# A minibinder against COP9 signalosome complex subunit 3-like

The surface this binder covers is a largely helical stretch of COP9 signalosome complex subunit 3-like, a protein from Bilateria. Leucines, an isoleucine and aromatic rings lie along it, with arginines, lysines and serines among them. The binder, 79 residues long, lays two helices against this stretch. All structures and binding effects described here are computed, and none has been measured in a laboratory.

Target sequence: AITTPAMAVSHIMLESYKKYILVSLILLGKVQQLPKYTSQIVGRFIKPLSNAYHELAQVYATNKPSELRNLVNKHSEMFNRDNNMGLVKQCLSSLYKKNIQRLTKVRRLLLGFWHHCSSEG

Starting design: SDSEELMAMLEALMSELNELEIDLNAILRELYKEIKKEKDKEKRKAIRKKIKIKKMQRKMLNKLKKEVKELMKDVAEFQ

This is the structural model for those sequences.
Amino acid sequence: AITTPAMAVSHIMLESYKKYILVSLILLGKVQQLPKYTSQIVGRFIKPLSNAYHELAQVYATNKPSELRNLVNKHSEMFNRDNNMGLVKQCLSSLYKKNIQRLTKVRRLLLGFWHHCSSEG
Amino acid sequence: SDSEELMAMLEALMSELNELEIDLNAILRELYKEIKKEKDKEKRKAIRKKIKIKKMQRKMLNKLKKEVKELMKDVAEFQ
């Protein structure tokens, strides 16, 4: 078998990093800074092997759900192969929810503005 | 499931915006009636100012409704 203990650990680290990105987006809306010691290993060895997930995080930050959906479609075969499409769809769902919450806040501000303006009777 | 929840949130928001639009249009109708009757130059000027503000608010509401509709379209395609 090609899976030595060291190769198995490397594979586990890569898969864990991919899920870390996705869960961070779902829960926090951003990719959280890793502890100092792990970020050196991630930056050198793991990050280049997970480019689609970094793109996902970058597009998520633009706050444009249609662009994120297009990116998800672009990389869908890879996300499915990684068994991560469920988490990826949760990222997209979280961005939709974030946008709905923003629009709800805009409605409340608009309503408050109307109360001010309509009191000049 | 997630798509259904998101759509329900958007439909509730759109329903609230439609109620605001009905109220805003009713206010504008009353202001147009008021200015039609009013003969005093200064009172007419004040009413025109109110109409201008309410028309601006209607324009802002329509933009918000457009954003909600676009998001509803995106969510409907979310699978």

Each round makes a substitution in the binder and compares it with the parent sequence, meaning the best design so far.

## Contacts along both helices

Round 1. What happens when E16A removes an acidic side chain from the binder's first helix?

Result: Predicted binding is essentially unchanged. E16 forms a salt bridge with the target's R107, whereas alanine only rests against that arginine. Elsewhere, the binder's I53 loses contact with the target's C117. The charge pair appears dispensable, perhaps because water competes for both partners, and the parent keeps E16.

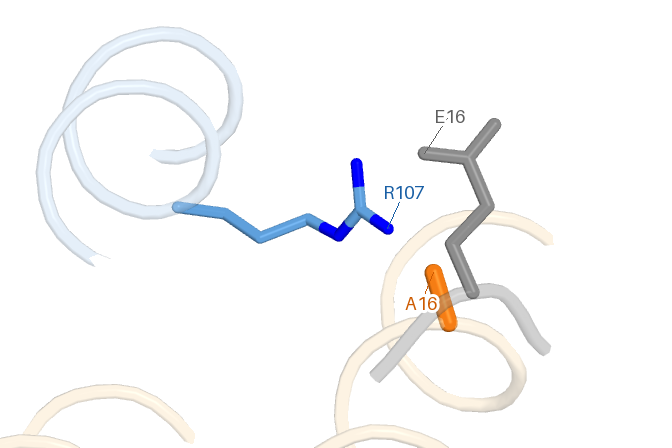
The binder's E16A beside the target's R107, with the old side chain gray, the new one orange and target residues blue. Only one of the repeated predictions is pictured each time, with dashes for its possible hydrogen bonds; only those that persist from model to model count as bonds in the text.

Round 2. How does the binder fare with Q57V in its second helix?

Result: Predicted binding is stronger. Glutamine lies against the target's F113 and W114, and valine keeps those neighbours while also meeting L110. This patch is hydrophobic, so a compact hydrocarbon probably suits it better than an amide that needs hydrogen-bond partners. Q57V becomes part of the parent sequence.

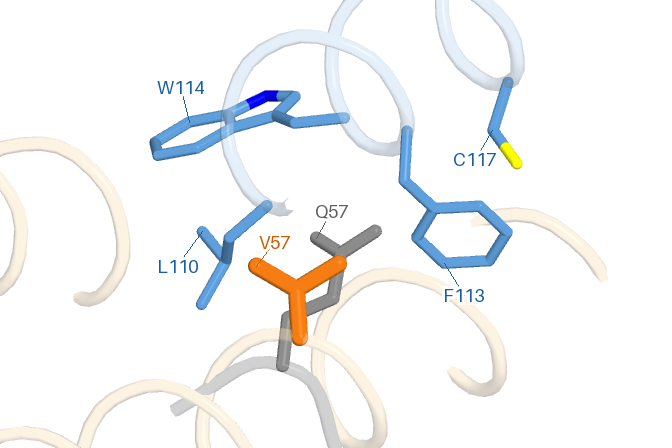
Q57V with the target's L110, F113, W114 and C117.

Round 3. What does an aromatic ring do in the first helix, introduced by L13F?

Result: The substitution is predicted to be tolerated, with no clear gain. Leucine contacts the target's L103 and R107, and phenylalanine extends this to T104. The binder's D2 also gains a hydrogen bond to the target's S93. There seems to be room for the ring, but leucine serves about as well and stays.

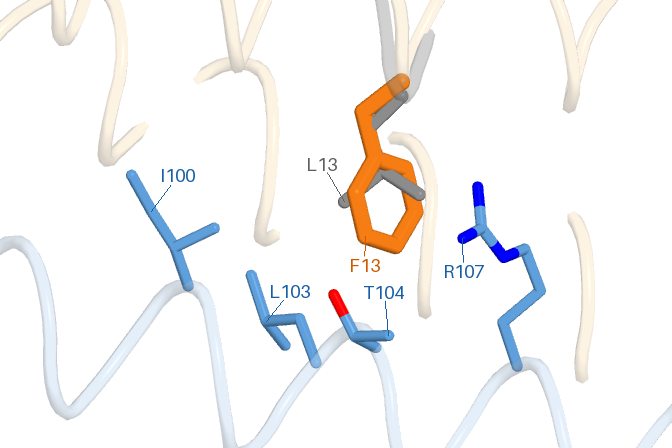
L13F among the target's I100, L103, T104 and R107.

Round 4. Does I53M, which trades a branched side chain for a flexible one in the second helix, make a difference?

Result: Predicted binding stays about the same. Isoleucine touches the target's C117, and methionine reaches F113 as well. The extra contact may be offset by the cost of ordering a more mobile side chain. I53 is retained.

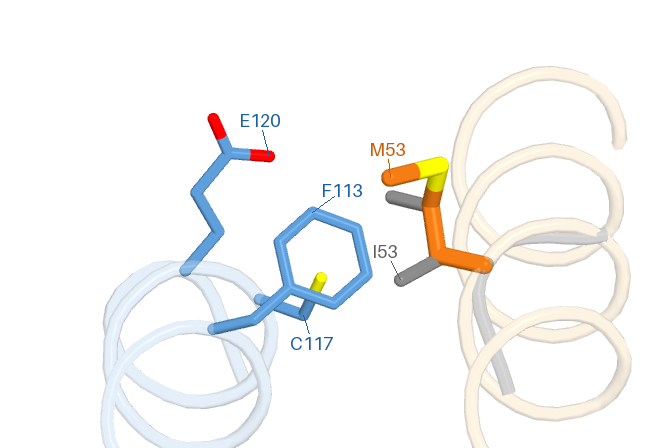
I53M near the target's F113, C117 and E120.

## The first helix

Round 5. What follows from neutralizing a charge near the binder's N-terminus with E5Q?

Result: The change is expected neither to help nor to hurt. Glutamate and glutamine both merely graze the target's K97. Opposite charges can attract, but E5 makes no salt bridge here, so there is probably little to lose. The parent is kept.

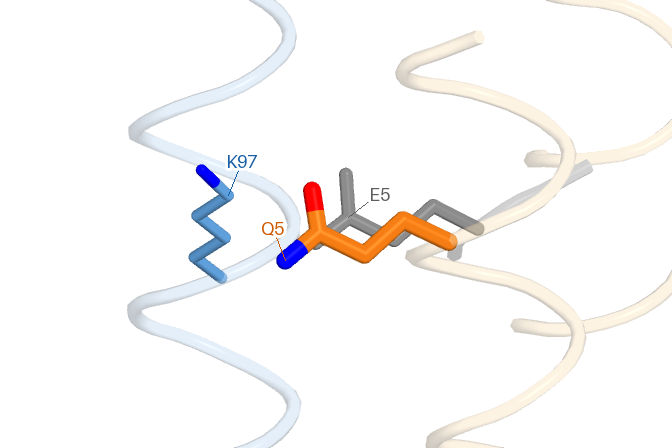
E5Q and the target's K97.

Round 6. How does L13V, a shorter hydrophobic side chain, compare with the parent?

Result: Predicted binding is much weaker. Leucine's contacts with the target's L103 and R107 disappear, and valine only brushes T104. Farther away, the binder's L71 loses its contact with the target's I100. Since leucine and phenylalanine perform alike, the likely requirement is enough length to reach across the interface. Valine's lower helix propensity may add to the loss. L13 stays.

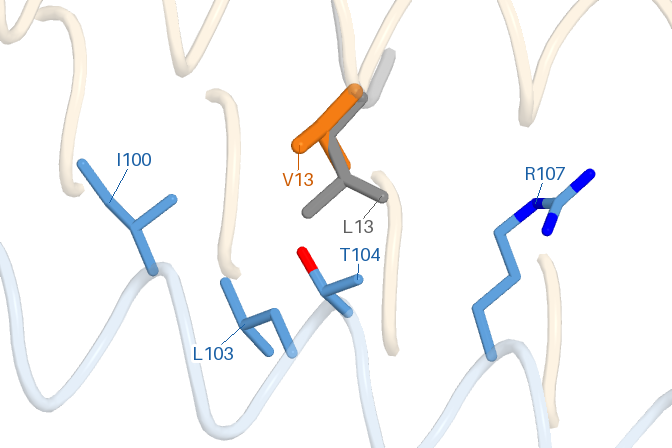
L13V with the target's I100, L103, T104 and R107.

Round 7. What is the effect of D2L, at the very start of the first helix?

Result: Predicted binding is about level with the parent's. Aspartate makes only glancing contact with the target's S93, while leucine settles against it. Meanwhile, the binder's L13 loses contact with the target's R107. A small polar serine probably offers leucine little hydrophobic surface to bury, and D2 remains.

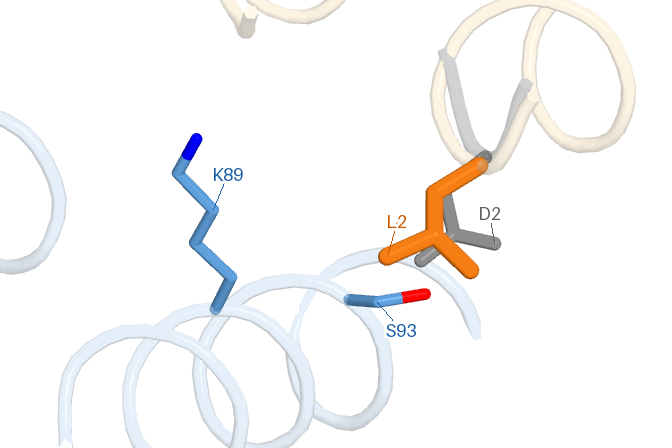
D2L beside the target's K89 and S93.

## The two ends of the second helix

Round 8. What happens when D74W places a large ring near the binder's C-terminus?

Result: The substitution is predicted to be highly damaging. Aspartate sits against the target's S66 and Y96, with a salt bridge to R69 and a backbone hydrogen bond to Y96. Tryptophan touches the same residues but makes neither polar interaction, and the binder's F78 loses contact with the target's S93. The ring may be too bulky for the site, although this round alone cannot separate crowding from the lost bonds. The substitution is dropped.

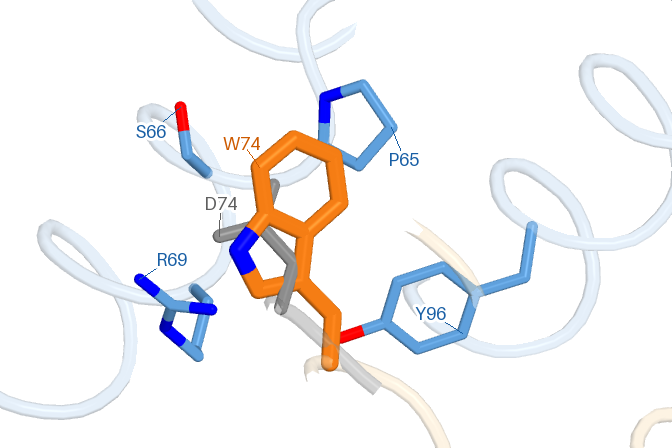
D74W among the target's P65, S66, R69 and Y96.

Round 9. Does reversing a charge earlier in the same helix, with K49E, alter the prediction?

Result: Predicted binding is effectively unchanged. Neither lysine nor glutamate holds a lasting contact with the target, which plausibly explains why either charge is accepted. The parent keeps K49.

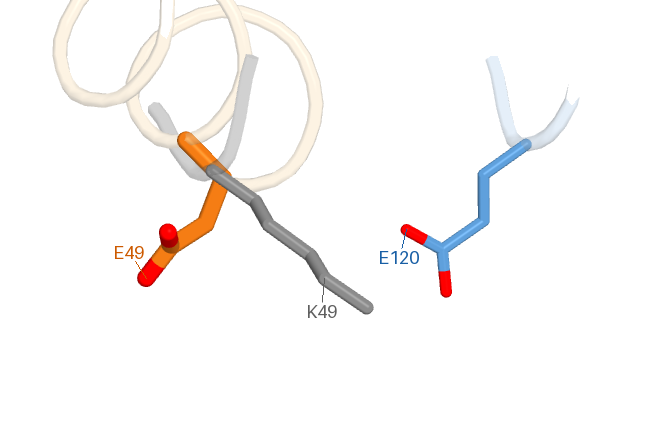
K49E and the target's E120.

## Around the target's W114

Round 10. How does K54F, exchanging a positive charge for a ring in the second helix, perform?

Result: It is predicted to be tolerated, without a clear advantage. Lysine lies along the target's W114 and hydrogen-bonds to S118. Phenylalanine keeps the W114 contact and gives up the bond, while the binder's D23 moves into contact with W114. These changes may balance out, and K54 stays.

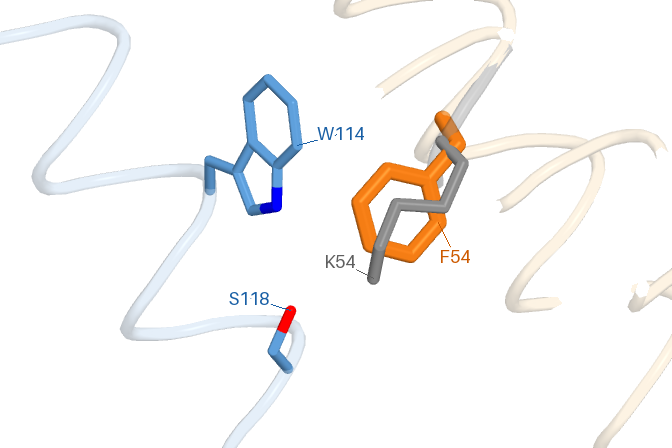
K54F with the target's W114 and S118.

Round 11. What does D23Y contribute from the first helix?

Result: The variant is neither superior nor inferior by the score. Aspartate scarcely reaches the target's W114, whereas tyrosine lies against it. Aromatic rings often pair favorably, but this added contact brings no clear predicted benefit, so it is not carried forward.

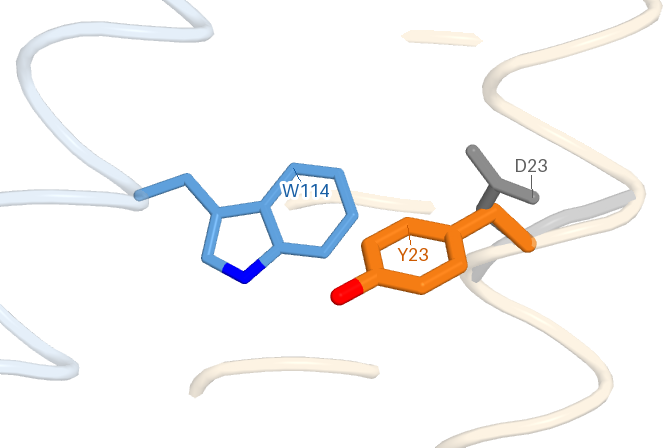
D23Y beside the target's W114.

Round 12. What about a branched hydrocarbon in the second helix, with K54I?

Result: Predicted binding is reduced. Isoleucine retains lysine's contact with the target's W114 and loses the hydrogen bond to S118. Phenylalanine loses that bond too, without a penalty, so the bond alone cannot account for the difference. Isoleucine's shorter reach or its branching next to the backbone may fit less well, but the contacts do not settle this. Lysine is retained.

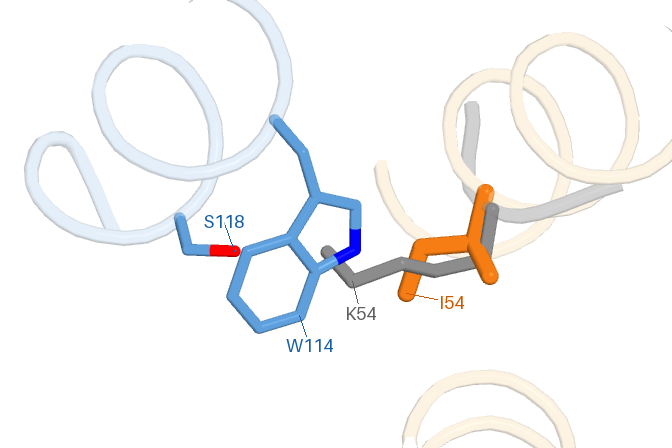
K54I with the target's W114 and S118.

Round 13. What happens when V57G removes the binder's side chain altogether?

Result: This substitution is expected to hurt. Valine nestles against the target's L110, F113 and W114, while glycine makes only faint contact with L110 and W114. The binder's I27 also loses the target's W114, and its L71 loses the target's I100. Glycine probably leaves a gap at the hydrophobic patch and may loosen the helix. V57 stays.

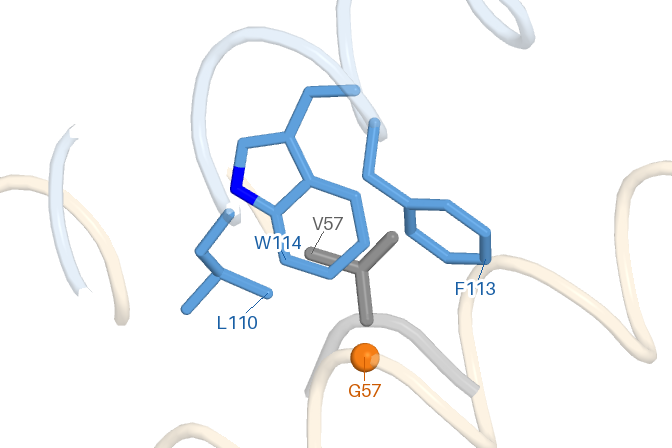
V57G facing the target's L110, F113 and W114.

Round 14. How does K54R, which keeps the charge but changes its shape, compare?

Result: Predicted binding shows no real change. Arginine gives up lysine's contact with the target's W114 and its hydrogen bond to S118, and only skims C117 and S118. Neither interaction therefore seems essential, which leaves the isoleucine result unexplained by contacts alone. The parent is kept.

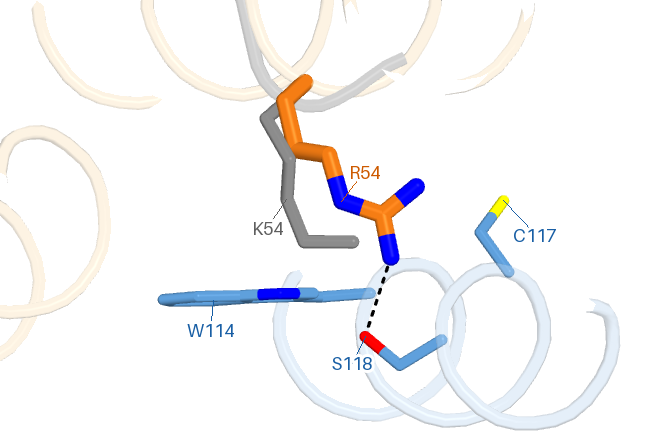
K54R near the target's W114, C117 and S118.

## The second helix

Round 15. What does a charge reversal near the binder's C-terminus, D74K, do?

Result: Predicted binding is far weaker. Aspartate pairs with the target's R69 and contacts S66 and Y96, but the lysine variant yields no reliable model of the complex, so its contacts cannot be described. A long, positively charged side chain could be both crowded here and repelled by R69, though that remains an inference. D74K is discarded.

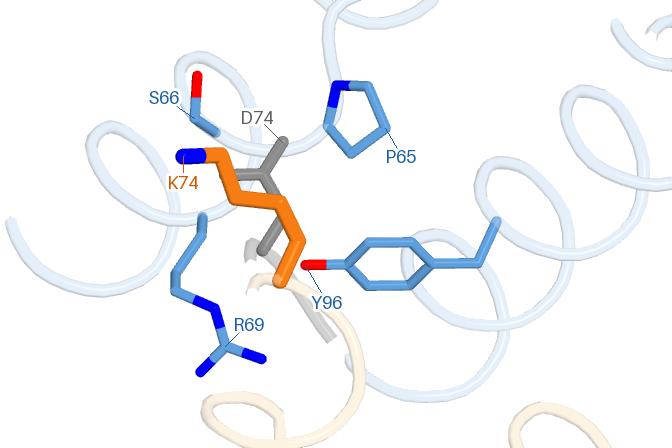
D74K with the target's P65, S66, R69 and Y96.

Round 16. How does the binder respond to a small polar side chain, introduced by V57S?

Result: The variant is inferior by the score. Valine's close fit against the target's L110, F113 and W114 gives way to light contact with L110 and F113. The binder's L20 gains a contact with the target's R107, without making up the difference. Glutamine, glycine and serine all trail valine, suggesting that this position needs nonpolar bulk. V57 is retained.

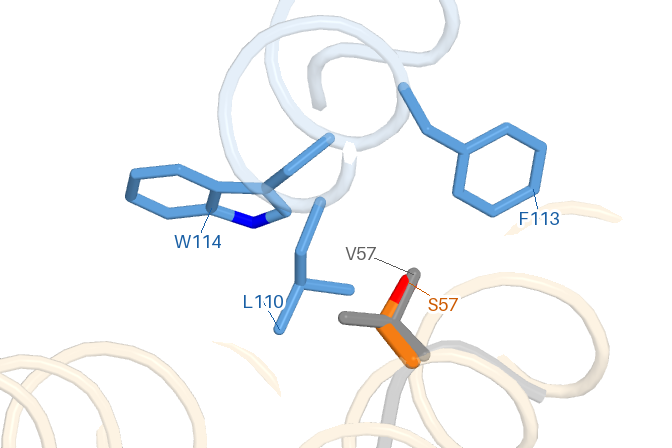
V57S facing the target's L110, F113 and W114.

Round 17. What follows when D74V exchanges the binder's aspartate for a hydrocarbon of similar size?

Result: Predicted binding is improved. Valine gives up the salt bridge with the target's R69 and the backbone hydrogen bond to Y96, but it still touches S66 and Y96 and adds P65. The binder's L71 also gains the target's P65 while losing Y96.

Losing aspartate's polar bonds is thus unlikely to be the whole explanation for the tryptophan and lysine results. A reading that fits every variant is that space is limited, and a compact nonpolar group suits the neighbouring proline and tyrosine rings. D74V joins the parent sequence.

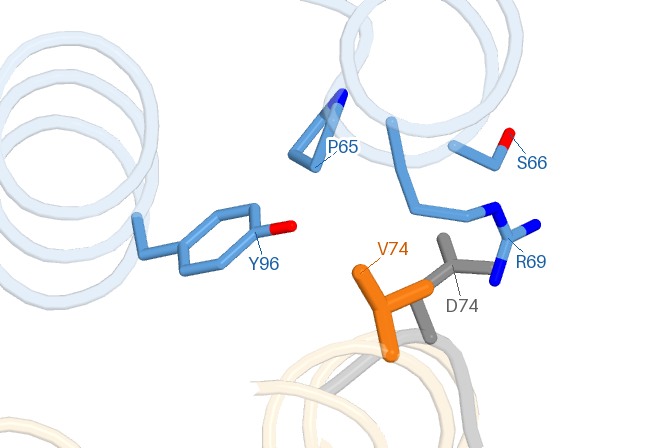
D74V among the target's P65, S66, R69 and Y96.

## The whole interface

The best design overall is Q57V/D74V. Its predicted binding is much stronger than the starting design's, and its interface is modelled with confidence.

Final design: SDSEELMAMLEALMSELNELEIDLNAILRELYKEIKKEKDKEKRKAIRKKIKIKKMVRKMLNKLKKEVKELMKVVAEFQ

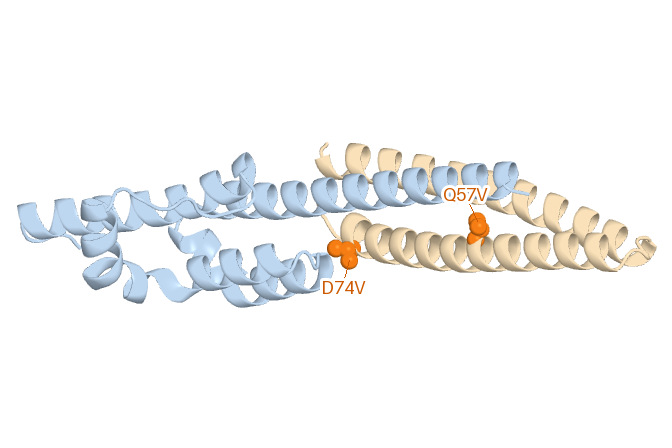
The final complex, with the target pale blue, the binder pale orange and the substituted side chains V57 and V74 as orange spheres.

The predictions favor well-fitted hydrophobic side chains at three binder positions. Position 13 needs the reach of leucine or phenylalanine to meet the target's L103 and R107. Position 57 does best, among the residues tried, with valine against the target's L110, F113 and W114. Position 74 likewise favors valine, beside the target's P65, S66 and Y96.

Other modelled contacts continue this nonpolar strip, although their importance is untested. The binder's L6, M9 and L10 cover the target's I100, its M60 and L61 meet L110, and its V75 and F78 lie against Y96. The binder's E67 and E77, also untested, form salt bridges with the target's R102 and R69, respectively.

Binder positions 2, 5, 16, 23, 49 and 53 accept the substitutions tried with little predicted effect, even when a contact is added or a salt bridge removed. Position 54 accepts lysine, arginine or phenylalanine. On the binder, the predictions argue against valine at 13, isoleucine at 54, glycine or small polar residues at 57, and bulky or positively charged side chains at 74.